The target is a DUF5069 domain-containing protein from the Terrabacteria group.

Target sequence: MSPENNSSSEEEFQPRPRDLVIGGIPWIARMSDKARAKANGSIGEYIYPCPVDRRVLAELGISAEEFLAMSVQVETDAALVEQVRERRQNPPEAVDA

Starting nanobody, numbered sequentially along the chain: QVQLQESGGGLVQAGGSLRLSCAASGTISVILRSGWYRQAPGKERELVAGINFFGRTNYADSVKGRFTISRDNAKNTVYLQMNSLKPEDTAVYYCAVEAIGPGPDSPLSLYWGQGTQVTVSS

Folding the sequences together gives this model.
Amino acid sequence: MSPENNSSSEEEFQPRPRDLVIGGIPWIARMSDKARAKANGSIGEYIYPCPVDRRVLAELGISAEEFLAMSVQVETDAALVEQVRERRQNPPEAVDA
Amino acid sequence: QVQLQESGGGLVQAGGSLRLSCAASGTISVILRSGWYRQAPGKERELVAGINFFGRTNYADSVKGRFTISRDNAKNTVYLQMNSLKPEDTAVYYCAVEAIGPGPDSPLSLYWGQGTQVTVSS
């Protein structure tokens, strides 16, 4: 075990900002960071899917499990955007209250 | 903090048209969905039309083919084009926006306009 080789960058997960838009789609940059962090056990105190994640996923018509799989599969934001656009086929789920 | 201002309501004869506008102002980070709701006297408020950040639209069955929702992101404005109006379309129309504020702790919030009256005479 070599604590000196365990740099601090691996201990400080932070997702990208709440207002970052990629490919005209809000939130998915941040949400994909959290999804990947959950998949690899590094998410820390962040939550995936959090309440905002669930709302965005509903508008996209994509489940939290599907989005996590997409996020792990792709290596770039452009590829993520393409996957999200290709998977969207359904109308928004019950957003009326 | 977001403020919504509706305009474009009024009195029109059956078969006529109106265009409603809803301008959003204030501090807006991200709009997820915009929509129009209406409430006739003695009835519950109902969704008329919605548009999300993808541009996907949805409509109440009673207005499909007659109403069209659209948005202008540069002006933070959403529109409702209402054609072939019927007396049963008479109601107060409300704009609603679901948005995330710019602050680091801003929640996802639902904002409402004050409403604009639409009256369709036979």

All structures and outcomes here are computed predictions, not laboratory measurements.

## L108D

The binder's Leu108, in CDR3, rests against target Arg55. Replacing it with aspartate leaves predicted binding about the same, so the starting design remains the running best. Asp108 forms a salt bridge with Arg55 and the pose shifts. The cost of stripping water from the charges may offset their attraction.

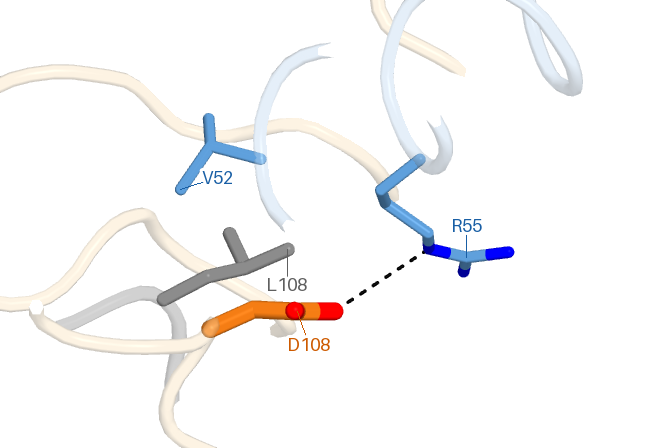
L108D near Val52 and Arg55, with the old side chain gray, the new one orange and target residues blue. Here and below, any dashes link polar atoms that lie close in one sampled model; the text counts only contacts that most of the models share.

## S29A

Ser29, in the binder's CDR1, only grazes target Asp19. The alanine mutant is predicted to bind better and becomes the running best. Ala29 lies against both Arg18 and Asp19, suggesting that a methyl group settles onto this target loop more easily than a hydroxyl that prefers water.

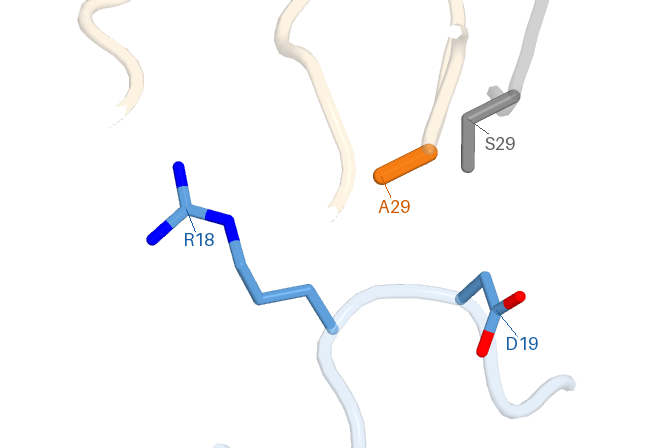
S29A beside target Arg18 and Asp19.

## R33K+F54K

Binder Arg33 forms a salt bridge with target Glu59 and lies near Arg55. Phe54, in CDR2, contacts the target's Ile25, Leu60, Val84 and Arg88, with a backbone hydrogen bond to the last. With lysine at both positions, predicted affinity falls sharply, and the edits are dropped. No reliable pose emerges. A positive charge probably suits the greasy patch beside Arg88 poorly, though either edit could be responsible.

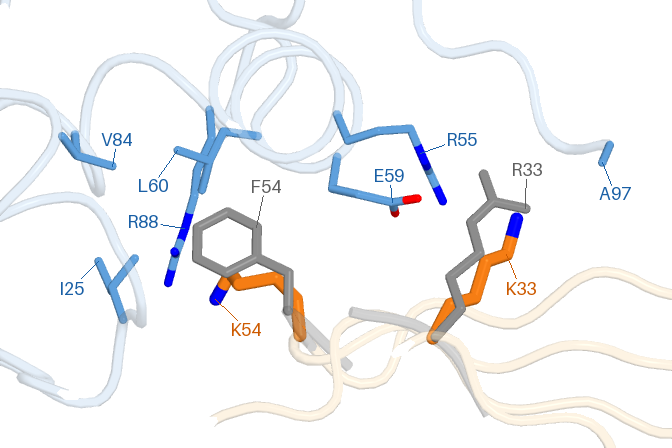
R33K+F54K with target Ile25, Arg55, Glu59, Leu60, Val84 and Arg88.

## G103W+S106W

The binder's Gly103 and Ser106, both in CDR3, hydrogen-bond to target Arg18 through their backbones. The double tryptophan mutant underperforms in silico and is set aside. Its placement is uncertain, but one or both large rings may disturb the loop shape that presents those backbone groups.

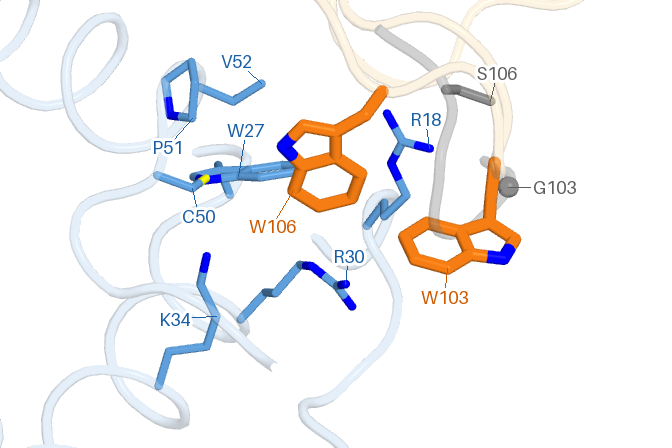
G103W+S106W with target residues including Arg18, Trp27, Pro51 and Val52.

## L32F

Leu32, in CDR1, touches Val56 on a target helix. Phenylalanine makes no clear difference to predicted affinity, so leucine stays. The ring also reaches target Val52 and Arg55, showing that a wider footprint need not bring a gain.

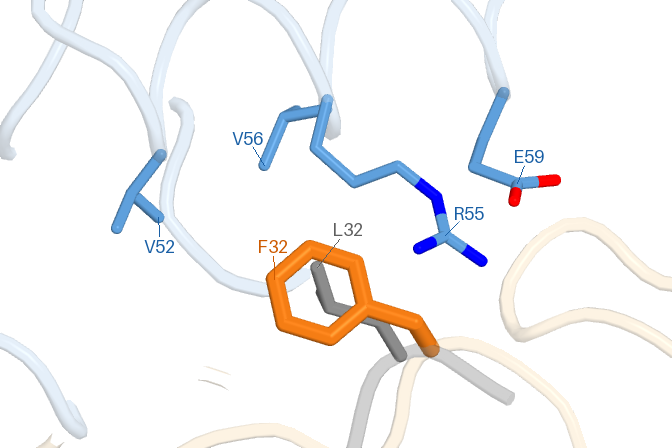
L32F near target Val52, Arg55, Val56 and Glu59.

## S106G

This edit removes the side chain of binder Ser106, whose backbone bonds to target Arg18. Predicted binding is far weaker, and serine is retained. The mutant cannot be placed with confidence. Glycine could make the same backbone bond, so the loss may reflect a more flexible CDR3.

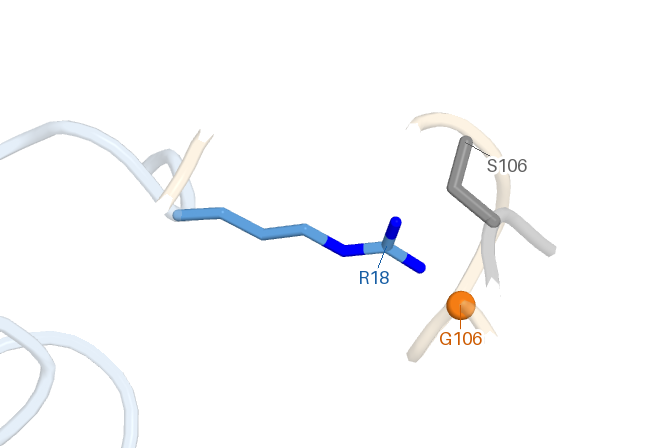
S106G beside target Arg18.

## L32R+E98L

Binder Leu32 contacts target Val56, while Glu98, in CDR3, forms a salt bridge with target Arg55. The mutant is predicted to bind much worse and is discarded. No dependable pose is found. Together the edits remove Arg55's acidic partner and add a positive charge nearby, a plausible double penalty whose parts cannot be separated.

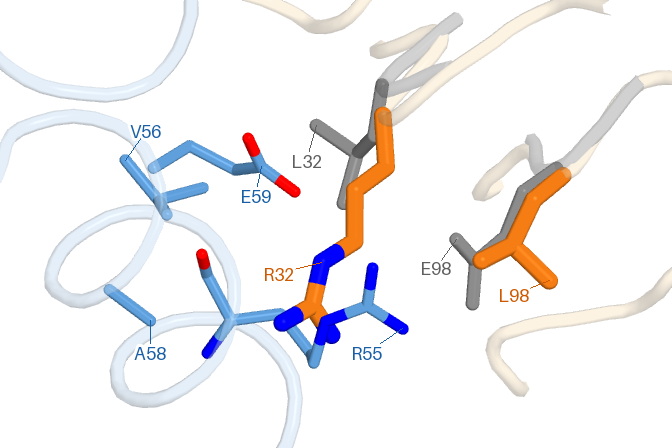
L32R+E98L laid onto the earlier design's pose, with target Arg55, Val56, Ala58 and Glu59.

## P102F

Pro102, in CDR3, just brushes target Arg18. With phenylalanine here, predicted binding is essentially unchanged, and the running best stands. Phe102 meets target Asp19, but binder Ala29 loses its contact with that residue, so one contact may simply replace another.

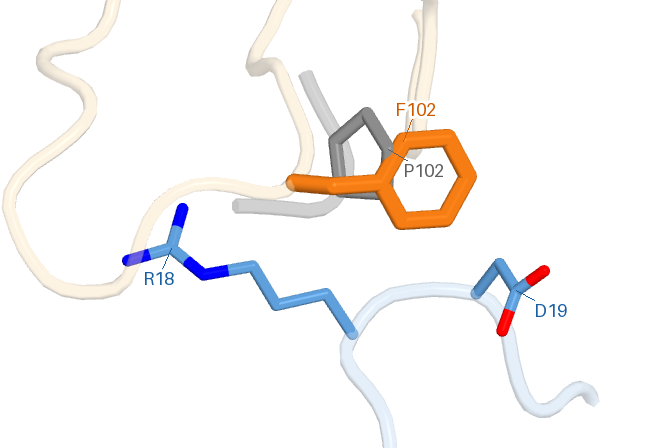
P102F near target Arg18 and Asp19.

## I100V+G103L

Binder Ile100 sits against the target's Trp27 and Val52, and Gly103 makes a backbone hydrogen bond to Arg18. Predicted affinity rises with this pair, and both edits are carried forward. Val100 keeps the hydrophobic contacts and adds Arg18, while Leu103 preserves the backbone bond. A closer fit at 100 or a less flexible loop at 103 could explain the gain.

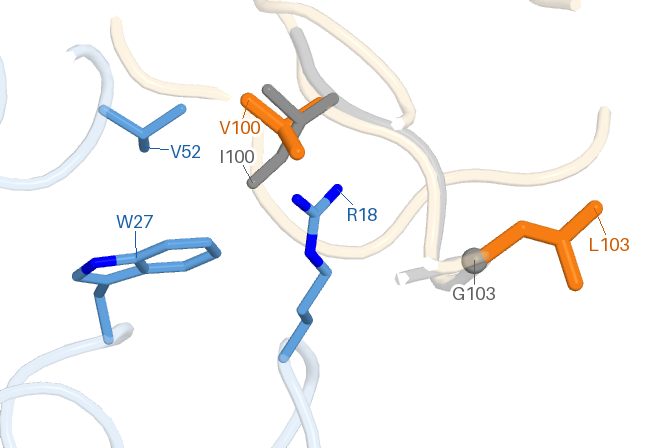
I100V+G103L with target Arg18, Trp27 and Val52.

## F54L

Binder Phe54 spans target Ile25, Leu60, Val84 and Arg88. The leucine mutant outperforms it in silico and takes over as the running best. Leu54 retains Leu60 and Arg88 but gives up the other contacts and the backbone bond to Arg88. Binder Arg33 also loses its packing against target Glu59, and binder Arg56 approaches the like-charged Arg88. These changes do not explain the gain, although leucine may fit with less strain.

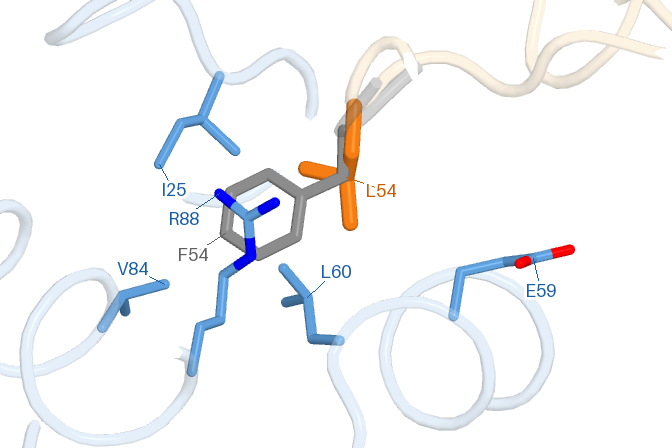
F54L with target Ile25, Glu59, Leu60, Val84 and Arg88.

## A29S+L103G

These edits restore two starting residues. Binder Ala29 lies against target Arg18 and Asp19, and the backbone of Leu103 bonds to Arg18. Predicted affinity drops steeply, so neither reversal is kept. Ser29 makes only glancing contact, and although Gly103 keeps its bond to Arg18, binder Ser106 loses its own. This agrees with the earlier gain from Ala29, but leaves the contribution of Leu103 unresolved.

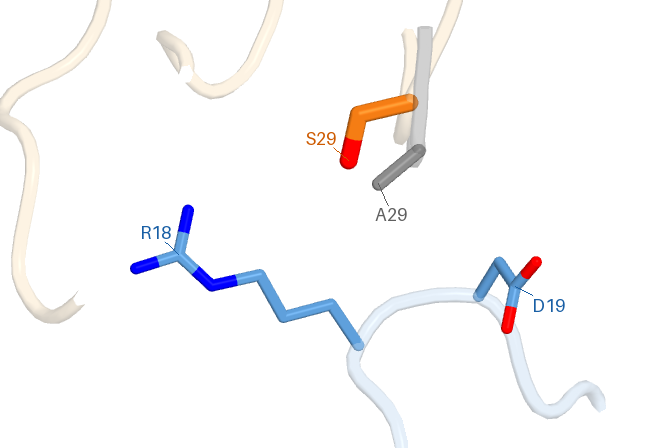
The A29S edit beside target Arg18 and Asp19.

## P102L+L108I

In CDR3, Pro102 skims target Arg18 and Leu108 leans on target Arg55. Predicted binding is stronger for this mutant, which becomes the running best. Leu102 contacts Asp19, and Ile108 covers Val52 as well as Arg55. Meanwhile, binder Leu32 leaves target Val56 and binder Val100 leaves Arg18. Better nonpolar packing may outweigh those losses, but neither edit can be credited alone.

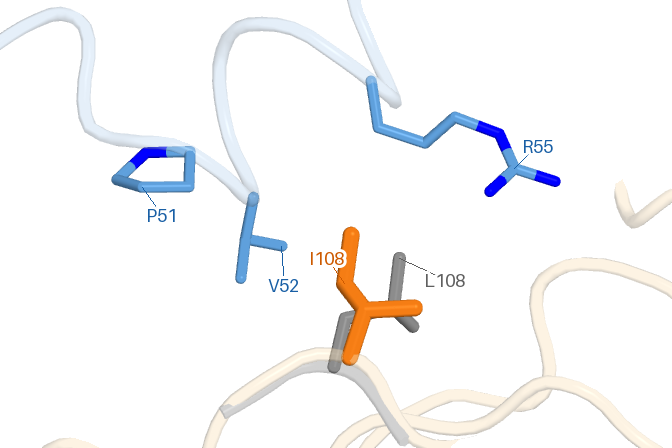
The L108I edit with target Pro51, Val52 and Arg55.

## V30Y

Val30, in CDR1, nestles against the target's Pro26 and Trp27. Tyrosine is predicted to bind far worse, so valine stays. Tyr30 touches the same residues, while CDR2 contacts rearrange around target Glu59, Leu60 and Arg88. The larger ring may force the binder to sit differently.

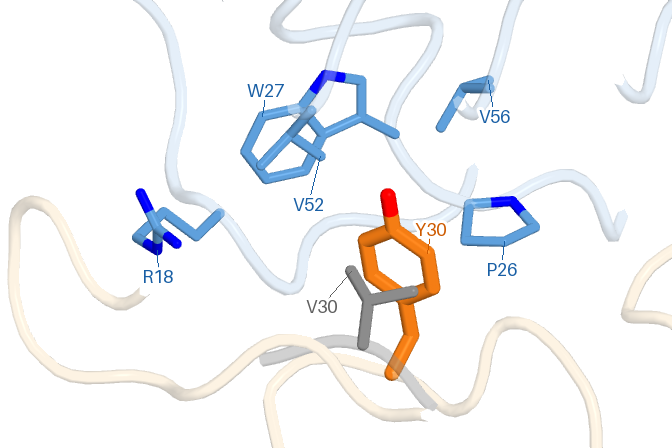
V30Y with target Arg18, Pro26, Trp27, Val52 and Val56.

## V30N+N52S

Binder Val30 contacts target Pro26 and Trp27, and Asn52, in CDR2, hydrogen-bonds to target Glu59. The mutant underperforms by a wide margin in silico and is not kept. Ser52 maintains the Glu59 bond, while Asn30 bonds to the backbone of target Arg18 but loses Trp27. The new polar bond may be a poor exchange for hydrophobic packing, though N52S could also contribute.

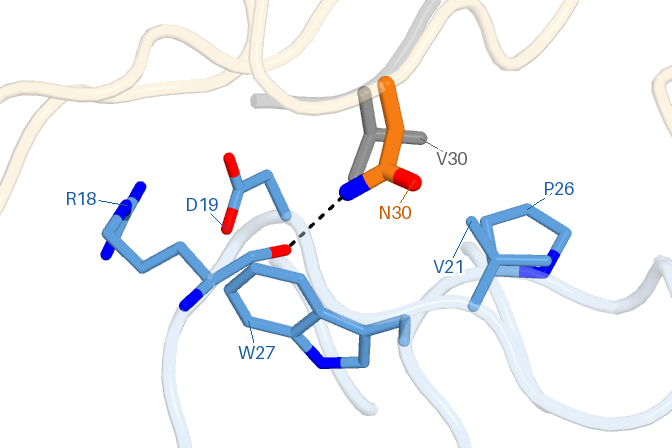
The V30N edit with target Arg18, Asp19, Val21, Pro26 and Trp27.

## L54P+L102Q

Binder Leu54 now touches target Glu59, Leu60 and Arg88, while Leu102 meets Asp19. Predicted affinity falls a long way, and both leucines are retained. Pro54 gains a backbone bond to Arg88 but loses Leu60, and Gln102 hydrogen-bonds to Asp19. Elsewhere, binder Asn52 and Ser106 lose their hydrogen bonds, and Val100 parts from target Trp27. Either edit may have unsettled the wider interface.

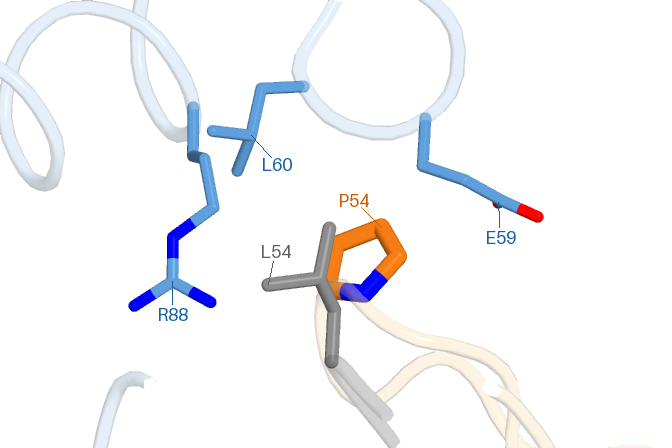
The L54P edit with target Glu59, Leu60 and Arg88.

## L54D

Aspartate replaces binder Leu54, which lies against target Glu59, Leu60 and Arg88. Predicted binding is much weaker, and the running best is unchanged. Asp54 forms a salt bridge with Arg88, but sits near the like-charged Glu59 and no longer contacts Leu60. Repulsion and lost hydrophobic packing probably outweigh the bridge.

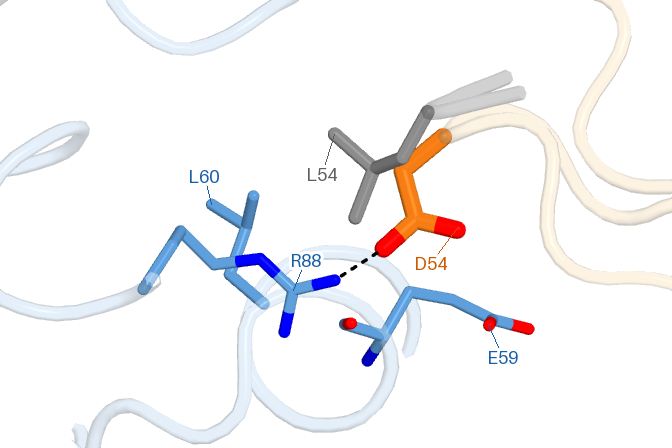
L54D with target Glu59, Leu60 and Arg88.

## What the target favors

The overall best design carries S29A+F54L+I100V+P102L+G103L+L108I. It is predicted to bind far better than the starting nanobody, with a confidently modelled interface.

Its sequence: QVQLQESGGGLVQAGGSLRLSCAASGTIAVILRSGWYRQAPGKERELVAGINFLGRTNYADSVKGRFTISRDNAKNTVYLQMNSLKPEDTAVYYCAVEAVGLLPDSPISLYWGQGTQVTVSS

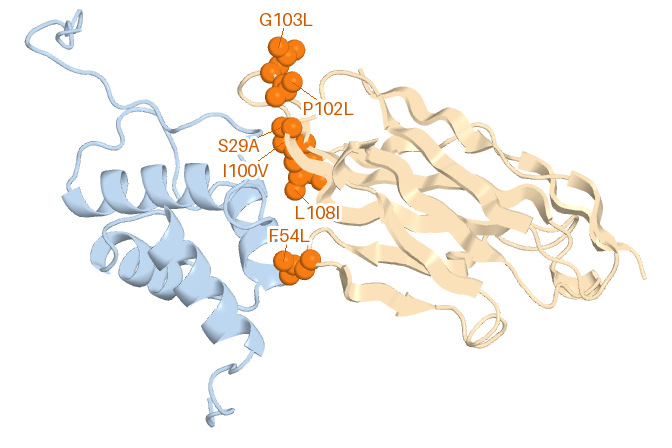
The final complex, with the target pale blue, the binder pale orange and side chains that differ from the start as orange spheres.

The predictions favor small to medium nonpolar side chains across much of this surface. Binder Ala29 suits target Arg18 and Asp19, Val30 suits Pro26 and Trp27, and Leu54 suits Leu60 and Arg88. Binder Phe53, never varied, covers target Pro26, Val56 and Glu59. In CDR3, Val100 meets target Trp27 and Val52, Leu102 meets Asp19, and Ile108 meets Val52 and Arg55, although these residues and Leu103 arrived in paired edits.

The favored design also keeps its polar anchors: binder Glu98 to target Arg55, Asn52 to Glu59, and the backbones of Gly101 and Ser106 to Arg18.

The predictions argue against a bulky ring at binder position 30, a charge at 54 and glycine at 106. Aromatic rings at 32 or 102 bring no clear benefit, and neither do new salt bridges made at the expense of a leucine.